Q: The target is a DUF4258 domain-containing protein from Alphaproteobacteria.

Target sequence: MEGLFVSAHANARMNQRGIRGEVVEVLFAYGRRERSSGADVYFMDRAARQRVRGAIGAKAYARLEKGLDAYLVVSNDGTLITTAKRLRRFRR

Starting nanobody, numbered sequentially: QVQLVESGGGLVQAGGSLRLSCAASGITVSNYYMAWYRQDPGKQRALVARIGPLGVLVYDDSVKGRFTISRDNAKNTVHLQMNSLKPEDTAVYYCNAYDEDTGEEYWGQGTQVTVSS

Predicted complex (target, then binder):
Amino acid sequence: MEGLFVSAHANARMNQRGIRGEVVEVLFAYGRRERSSGADVYFMDRAARQRVRGAIGAKAYARLEKGLDAYLVVSNDGTLITTAKRLRRFRR
Amino acid sequence: QVQLVESGGGLVQAGGSLRLSCAASGITVSNYYMAWYRQDPGKQRALVARIGPLGVLVYDDSVKGRFTISRDNAKNTVHLQMNSLKPEDTAVYYCNAYDEDTGEEYWGQGTQVTVSS
């Protein structure tokens, strides 16, 4: 069970910004991973969202769906650098 | 009923290692945020390490690089490998299970870790 590393400080900041732990878990486990500027970025594209819905079911997915507009930036050593929410106007 | 039973604590010399185990029954550890907390006399319990259902790891800064939390789904157990122990690591350590959706939370009875010079 290898995982994403999150410092206690970063975890506290995510809580302050209203980013639930489940969102980070799901983005890391199912998100599309792309290399950008020396780090890995994890985010939800359409295919990844469909995989999540299939894995956790429609009820759980509906509860998480709004939060899945976020992305993770992860360093080469697997440490979470930052998370951010995407602007909703780009969803449309 | 849910039960978390810690083991593996004890007395160890500074620089030594211990491996704590938390055996769970009544829950499946992979469905919960599983964590180790510590409690110093007269203080509140503080997070040491946490492993989420899909493998996200959180460590207190003072233990990162020395402690490793892990989960064995087949045995329904969670472990804390404690290396390079310091006298400051002396505390009672508790296993914790938390479900973020329901707010369910369970605690073990704790295991003493004592690190001597």

A: All structures and binding outcomes here are computed predictions, with nothing measured in an assay.

Q: What does p.Leu57Ile do in the nanobody's CDR2?

A: It is predicted to diminish binding. Neither the start nor this mutant settles into a reliable pose, so contacts cannot explain why.

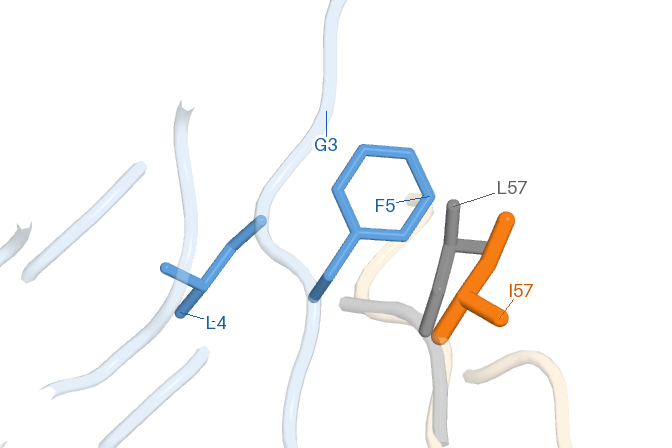
The p.Leu57Ile swap near target Gly3, Leu4 and Phe5, with the old side chain gray, the new one orange and target residues blue. These views use one predicted model apiece and draw its polar contacts as dashes; the discussion ignores those that don't recur across predictions.

Q: And p.Gly52Thr, also in CDR2?

A: Predicted affinity falls. The placement remains uncertain, leaving the cause unclear, and the start stays the parent sequence.

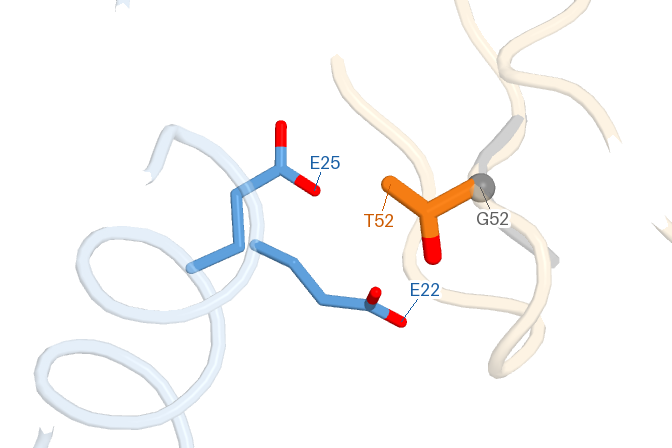
The p.Gly52Thr swap near target Glu22 and Glu25, with the old binder overlaid on the new pose.

Q: What about p.Leu54Arg in the same loop?

A: It is predicted to boost binding greatly, and this mutant becomes the parent sequence. A defined pose emerges, with Arg54 lying against target Glu25, Val26 and Ala29 and hydrogen bonding to Glu25 through its backbone. A positive side chain plausibly suits this acidic helix better than leucine.

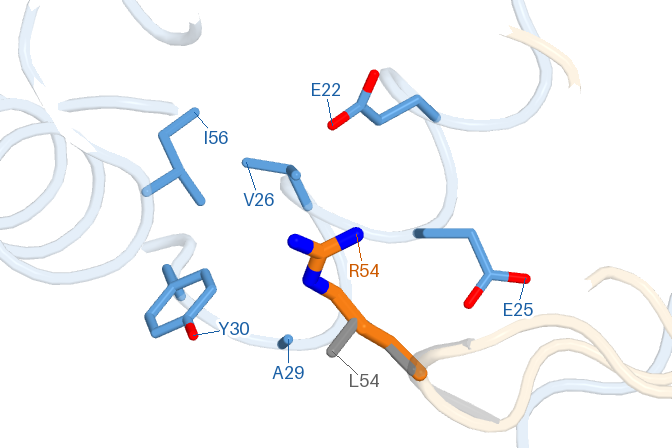
The p.Leu54Arg swap near target Glu22, Glu25, Val26 and Ala29.

Q: How does p.Tyr33His fare in CDR1?

A: It is predicted to destabilize the complex. Tyr33 hydrogen bonds to the backbone of target Gly21 and Glu22 and rests against Gly21 and Glu25. Histidine keeps only the Glu25 contact, probably because its reach is shorter.

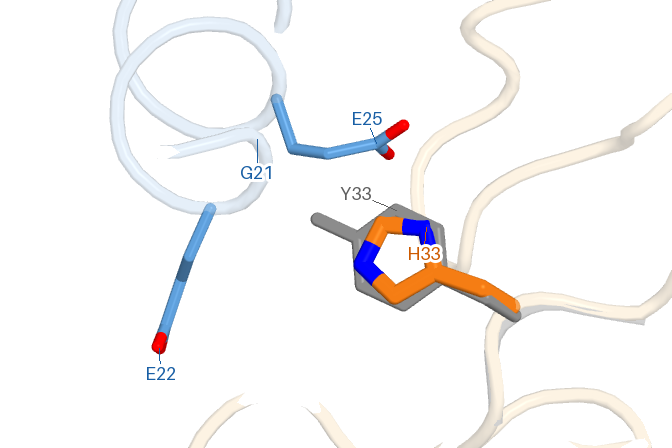
The p.Tyr33His swap near target Gly21, Glu22 and Glu25.

Q: Does p.Val58Ile in CDR2 matter?

A: Predicted affinity holds steady, so valine stays. Both side chains nestle against target Val6, Ala8 and Asn11, and the added carbon finds no new partner.

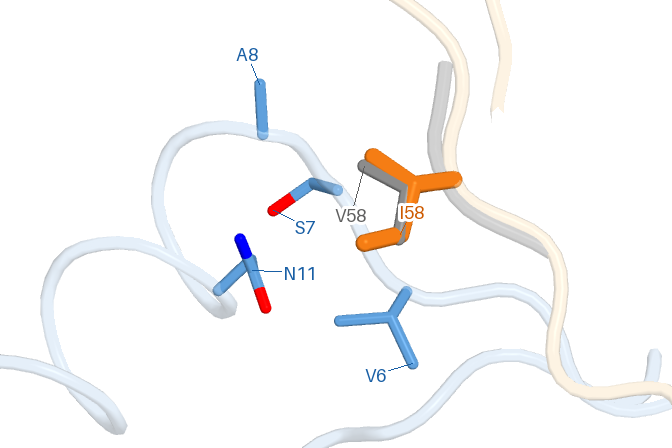
The p.Val58Ile swap near target Val6, Ala8 and Asn11.

Q: What happens with p.Arg54Trp?

A: Predicted affinity falls sharply. Arginine's contacts along the target helix give way to an uncertain pose. Like the original leucine, tryptophan is uncharged, which suggests that hydrophobic bulk is a poor substitute here.

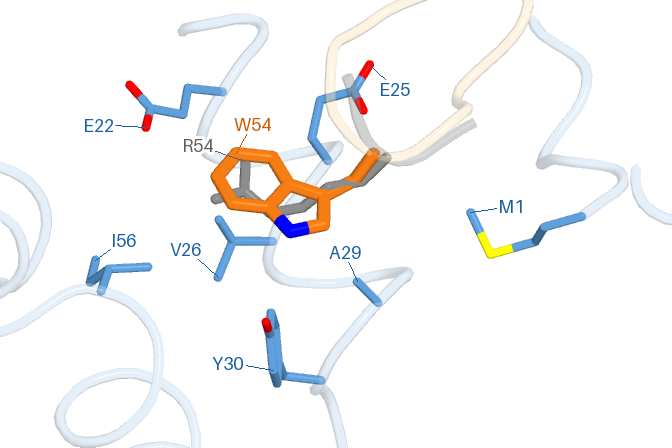
The p.Arg54Trp swap near target Glu22, Glu25, Val26 and Ala29.

Q: And p.Tyr59Leu, toward the end of CDR2?

A: This swap is predicted to stabilize the complex and joins the parent sequence. Leucine preserves tyrosine's packing on target Phe5 and its main-chain hydrogen bond with Ala8, and adds one with Val6. The smaller side chain may help the backbones align in this context.

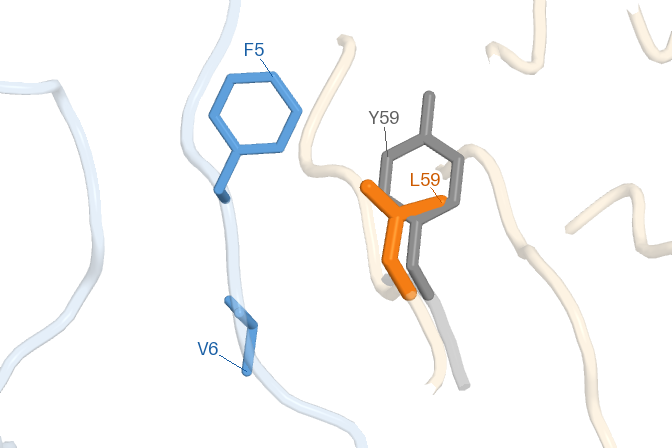
The p.Tyr59Leu swap near target Phe5 and Val6.

Q: What comes of p.Gly52Thr + p.Pro53Val in CDR2?

A: The pair is predicted to diminish binding severely. In the parent sequence, Gly52 grazes target Glu25 and Pro53 leans on it, while the mutant has no dependable pose. The loop's shape may suffer, but neither swap can be singled out.

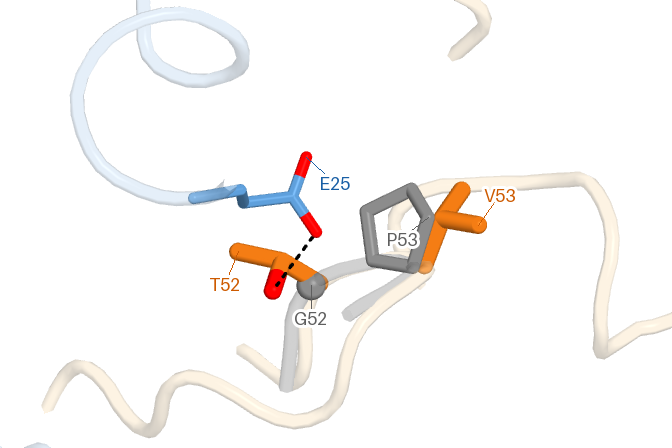
The p.Gly52Thr + p.Pro53Val swaps near target Glu25.

Q: What about p.Tyr33Ser?

A: Predicted affinity falls steeply, and the pose becomes unreliable. Serine retains a hydroxyl but is probably too short to make tyrosine's bonds to the backbone of target Gly21 and Glu22.

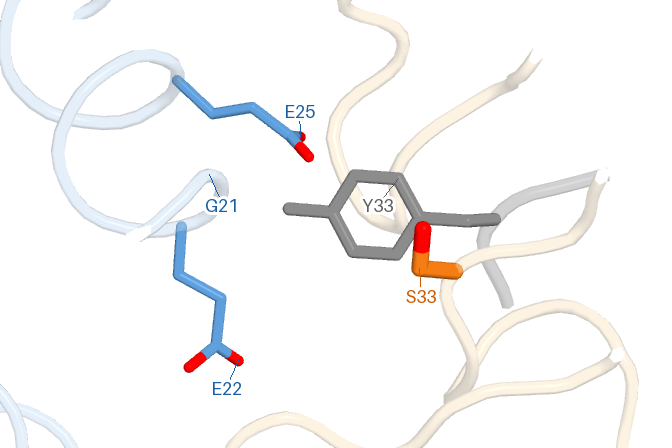
The p.Tyr33Ser swap near target Gly21, Glu22 and Glu25.

Q: How does p.Gly52Leu compare?

A: Predicted binding is essentially unchanged, so glycine stays. Leucine adds packing against target Gly21 and Glu25. However, binder Arg50 loses its hydrogen bond to target Asn11, and binder Val56 loses contact with target Val24, so the changes may cancel.

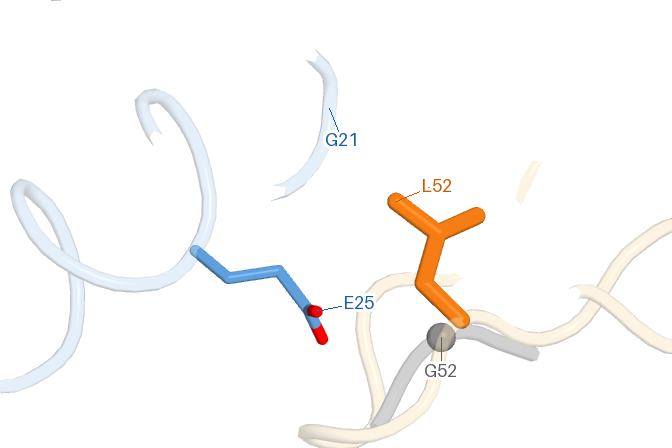
The p.Gly52Leu swap near target Gly21 and Glu25.

Q: And p.Asn31Ser in CDR1?

A: It makes no appreciable predicted difference and is not kept. Neither residue touches the target consistently. Binder Glu100 comes near the similarly charged target Glu22, at no evident cost.

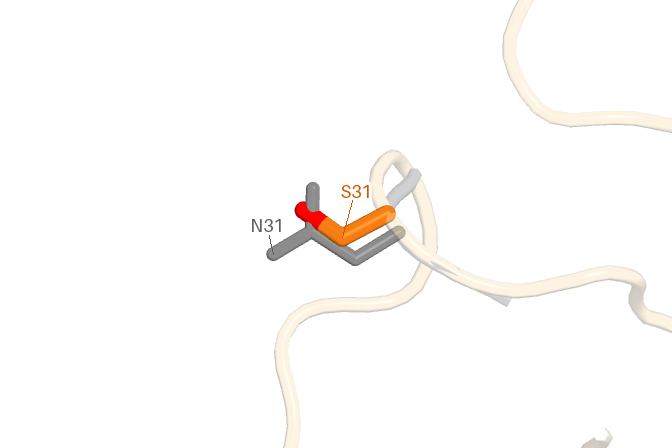
The p.Asn31Ser swap, with no target residue close enough to draw.

Q: What does p.Arg54Lys do?

A: Predicted affinity stays level, and arginine remains. Lysine keeps the packing and backbone bond with target Glu25, trades Val26 for Ala29 and Tyr30, and hydrogen bonds to Tyr30. Binder Val56 also picks up target Phe28. Either long, positive side chain seems to serve.

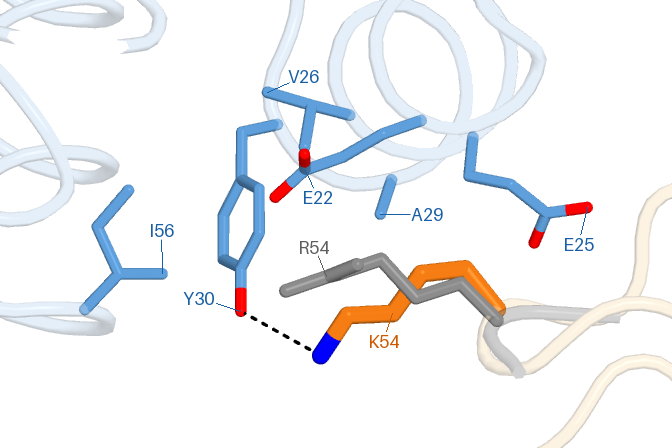
The p.Arg54Lys swap near target Glu25, Val26, Ala29 and Tyr30.

Q: What about p.Tyr33His + p.Gly52Leu?

A: Together they are predicted to boost binding greatly, giving a new parent sequence. His33 gives up tyrosine's hydrogen bonds and only brushes target Gly21, while Leu52 covers Gly21 and Glu25. Binder Arg54 gains a salt bridge to target Glu22, though binder Val56 leaves target Val24.

Leucine alone is neutral, and histidine alone is unfavorable in an earlier parent sequence. The swaps therefore appear to cooperate, perhaps because the smaller ring makes room for leucine on the same patch.

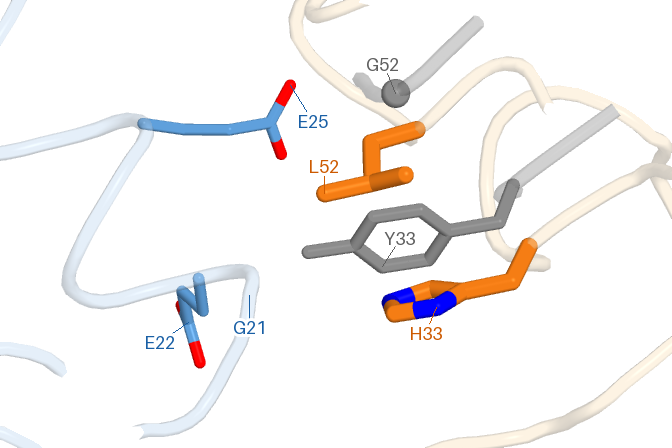
The p.Tyr33His + p.Gly52Leu swaps near target Gly21, Glu22 and Glu25.

Q: And p.Leu52Arg + p.Leu57Met in CDR2?

A: They are predicted to destabilize the complex severely, leaving no trustworthy pose. In the parent sequence, Leu52 sits on the target helix, while Leu57 touches target Phe5 and pairs its backbone with Leu4 and Val6. Either swap could be responsible.

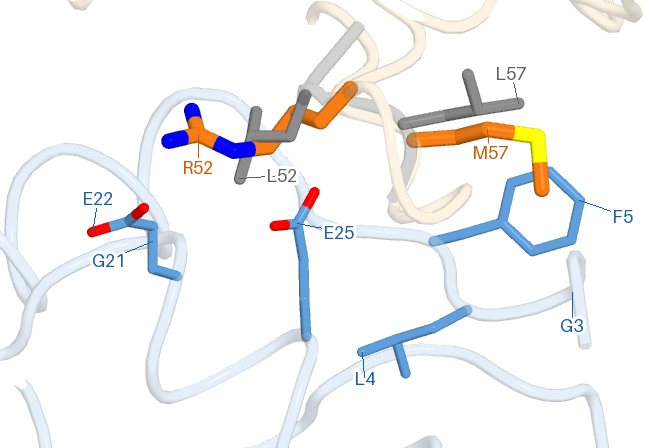
The p.Leu52Arg + p.Leu57Met swaps near target Leu4, Phe5, Gly21 and Glu25.

Q: What does the reversal p.Leu59Tyr do?

A: Predicted affinity barely moves, so leucine stays. Tyrosine now matches it, packing on target Phe5 and making main-chain bonds with Val6 and Ala8. Leucine's earlier advantage apparently depends on the surrounding sequence.

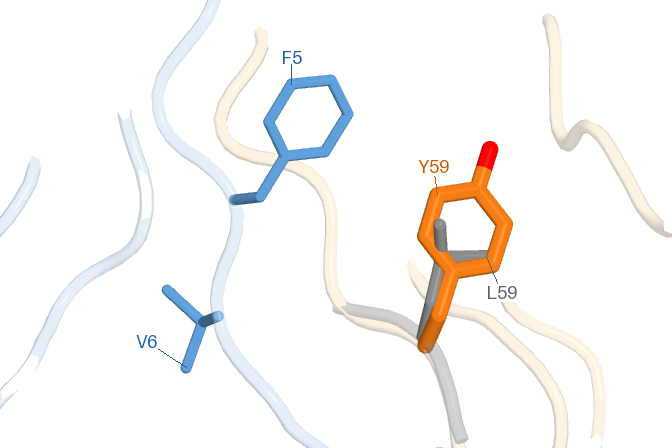
The p.Leu59Tyr swap near target Phe5 and Val6.

Q: How does p.Glu100Asp fare in CDR3?

A: It is predicted to diminish binding greatly. Glu100 packs against target Arg20, forms a salt bridge and a backbone hydrogen bond with it, and bonds to the backbone of Gly21 and Glu22. Aspartate, one carbon shorter, retains only the salt bridge, suggesting that reach matters beyond charge.

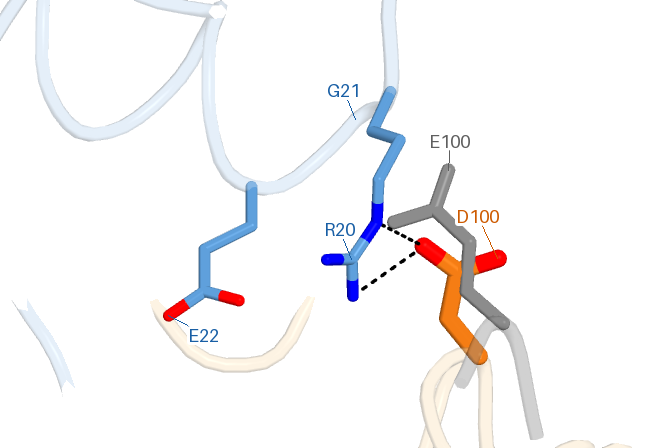
The p.Glu100Asp swap near target Arg20, Gly21 and Glu22.

Q: What about p.Leu52Ile + p.Asp101Tyr, in CDR2 and CDR3?

A: Predicted affinity falls sharply. Ile52 keeps leucine's contacts with target Gly21 and Glu25. Tyr101 lies against target Arg20 and Arg63 and hydrogen bonds to Glu22, but forfeits aspartate's salt bridges to those arginines. Binder Glu100 also loses its bridge to Arg20. Lost charge pairing is a likely cause, although neither swap is tested alone.

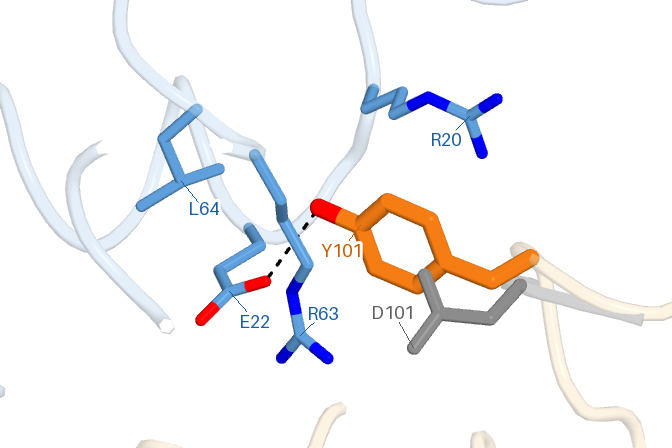
The p.Asp101Tyr swap near target Arg20, Glu22 and Arg63.

Q: And p.Leu57Ile in the current parent sequence?

A: Predicted binding is about the same, and leucine remains. Both residues touch target Phe5 and hydrogen bond with Leu4 and Val6 through the main chain, which may explain the tolerance in this pose.

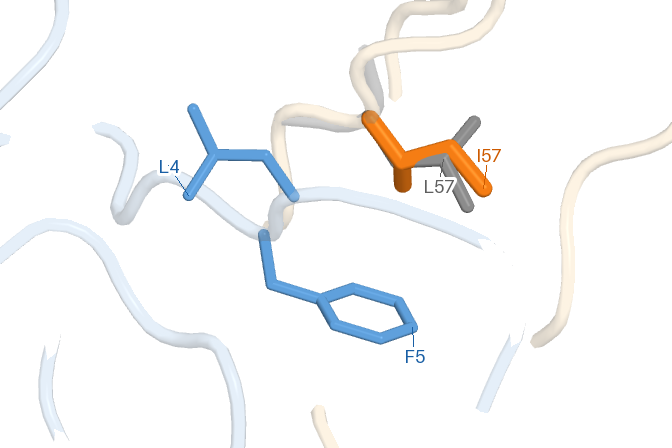
The p.Leu57Ile swap near target Leu4 and Phe5.

Q: Which design is best overall?

A: It carries p.Tyr33His + p.Gly52Leu + p.Leu54Arg + p.Tyr59Leu, with a confidently modelled interface and far stronger predicted binding than the start.

Final sequence: QVQLVESGGGLVQAGGSLRLSCAASGITVSNYHMAWYRQDPGKQRALVARILPRGVLVLDDSVKGRFTISRDNAKNTVHLQMNSLKPEDTAVYYCNAYDEDTGEEYWGQGTQVTVSS

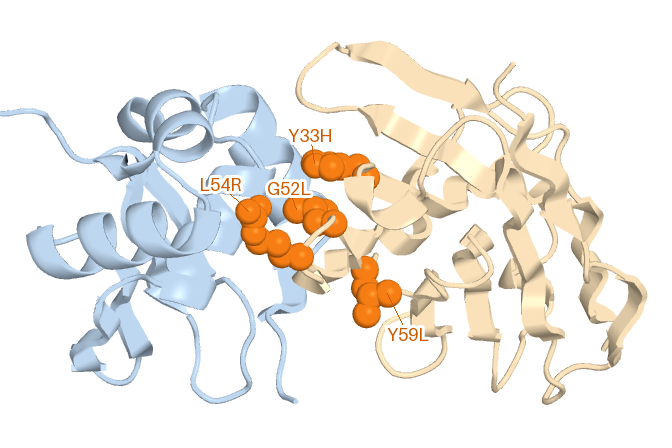
The whole final complex, with the target pale blue, the binder pale orange and side chains that differ from the start as orange spheres.

Q: What does this target want from a binder?

A: The predictions favor a CDR2 that pairs with the target's Leu4 to Ala8 stretch through the backbones of binder residues 57 and 59. Hydrophobic side chains fit here: leucine or isoleucine at 57, valine or isoleucine at 58, and leucine or, depending on context, tyrosine at 59. Binder Arg50 and framework Lys64 add hydrogen bonds to target Asn11 and Thr79, respectively.

At the target's acidic helix, they favor a long, positive side chain at binder position 54 and Leu52 combined with His33, while the backbones of binder Gly55 and Val56 bond to target Glu25. In CDR3, they favor acidic residues, with Glu100 reaching target Arg20 and the adjoining backbone, and Asp101 bridging Arg20 and Arg63.

They argue against leucine or tryptophan at binder position 54, serine at 33, histidine at 33 without Leu52, and a shorter acid at 100. Removing the charge at 101 also looks risky, though that evidence comes from a paired swap.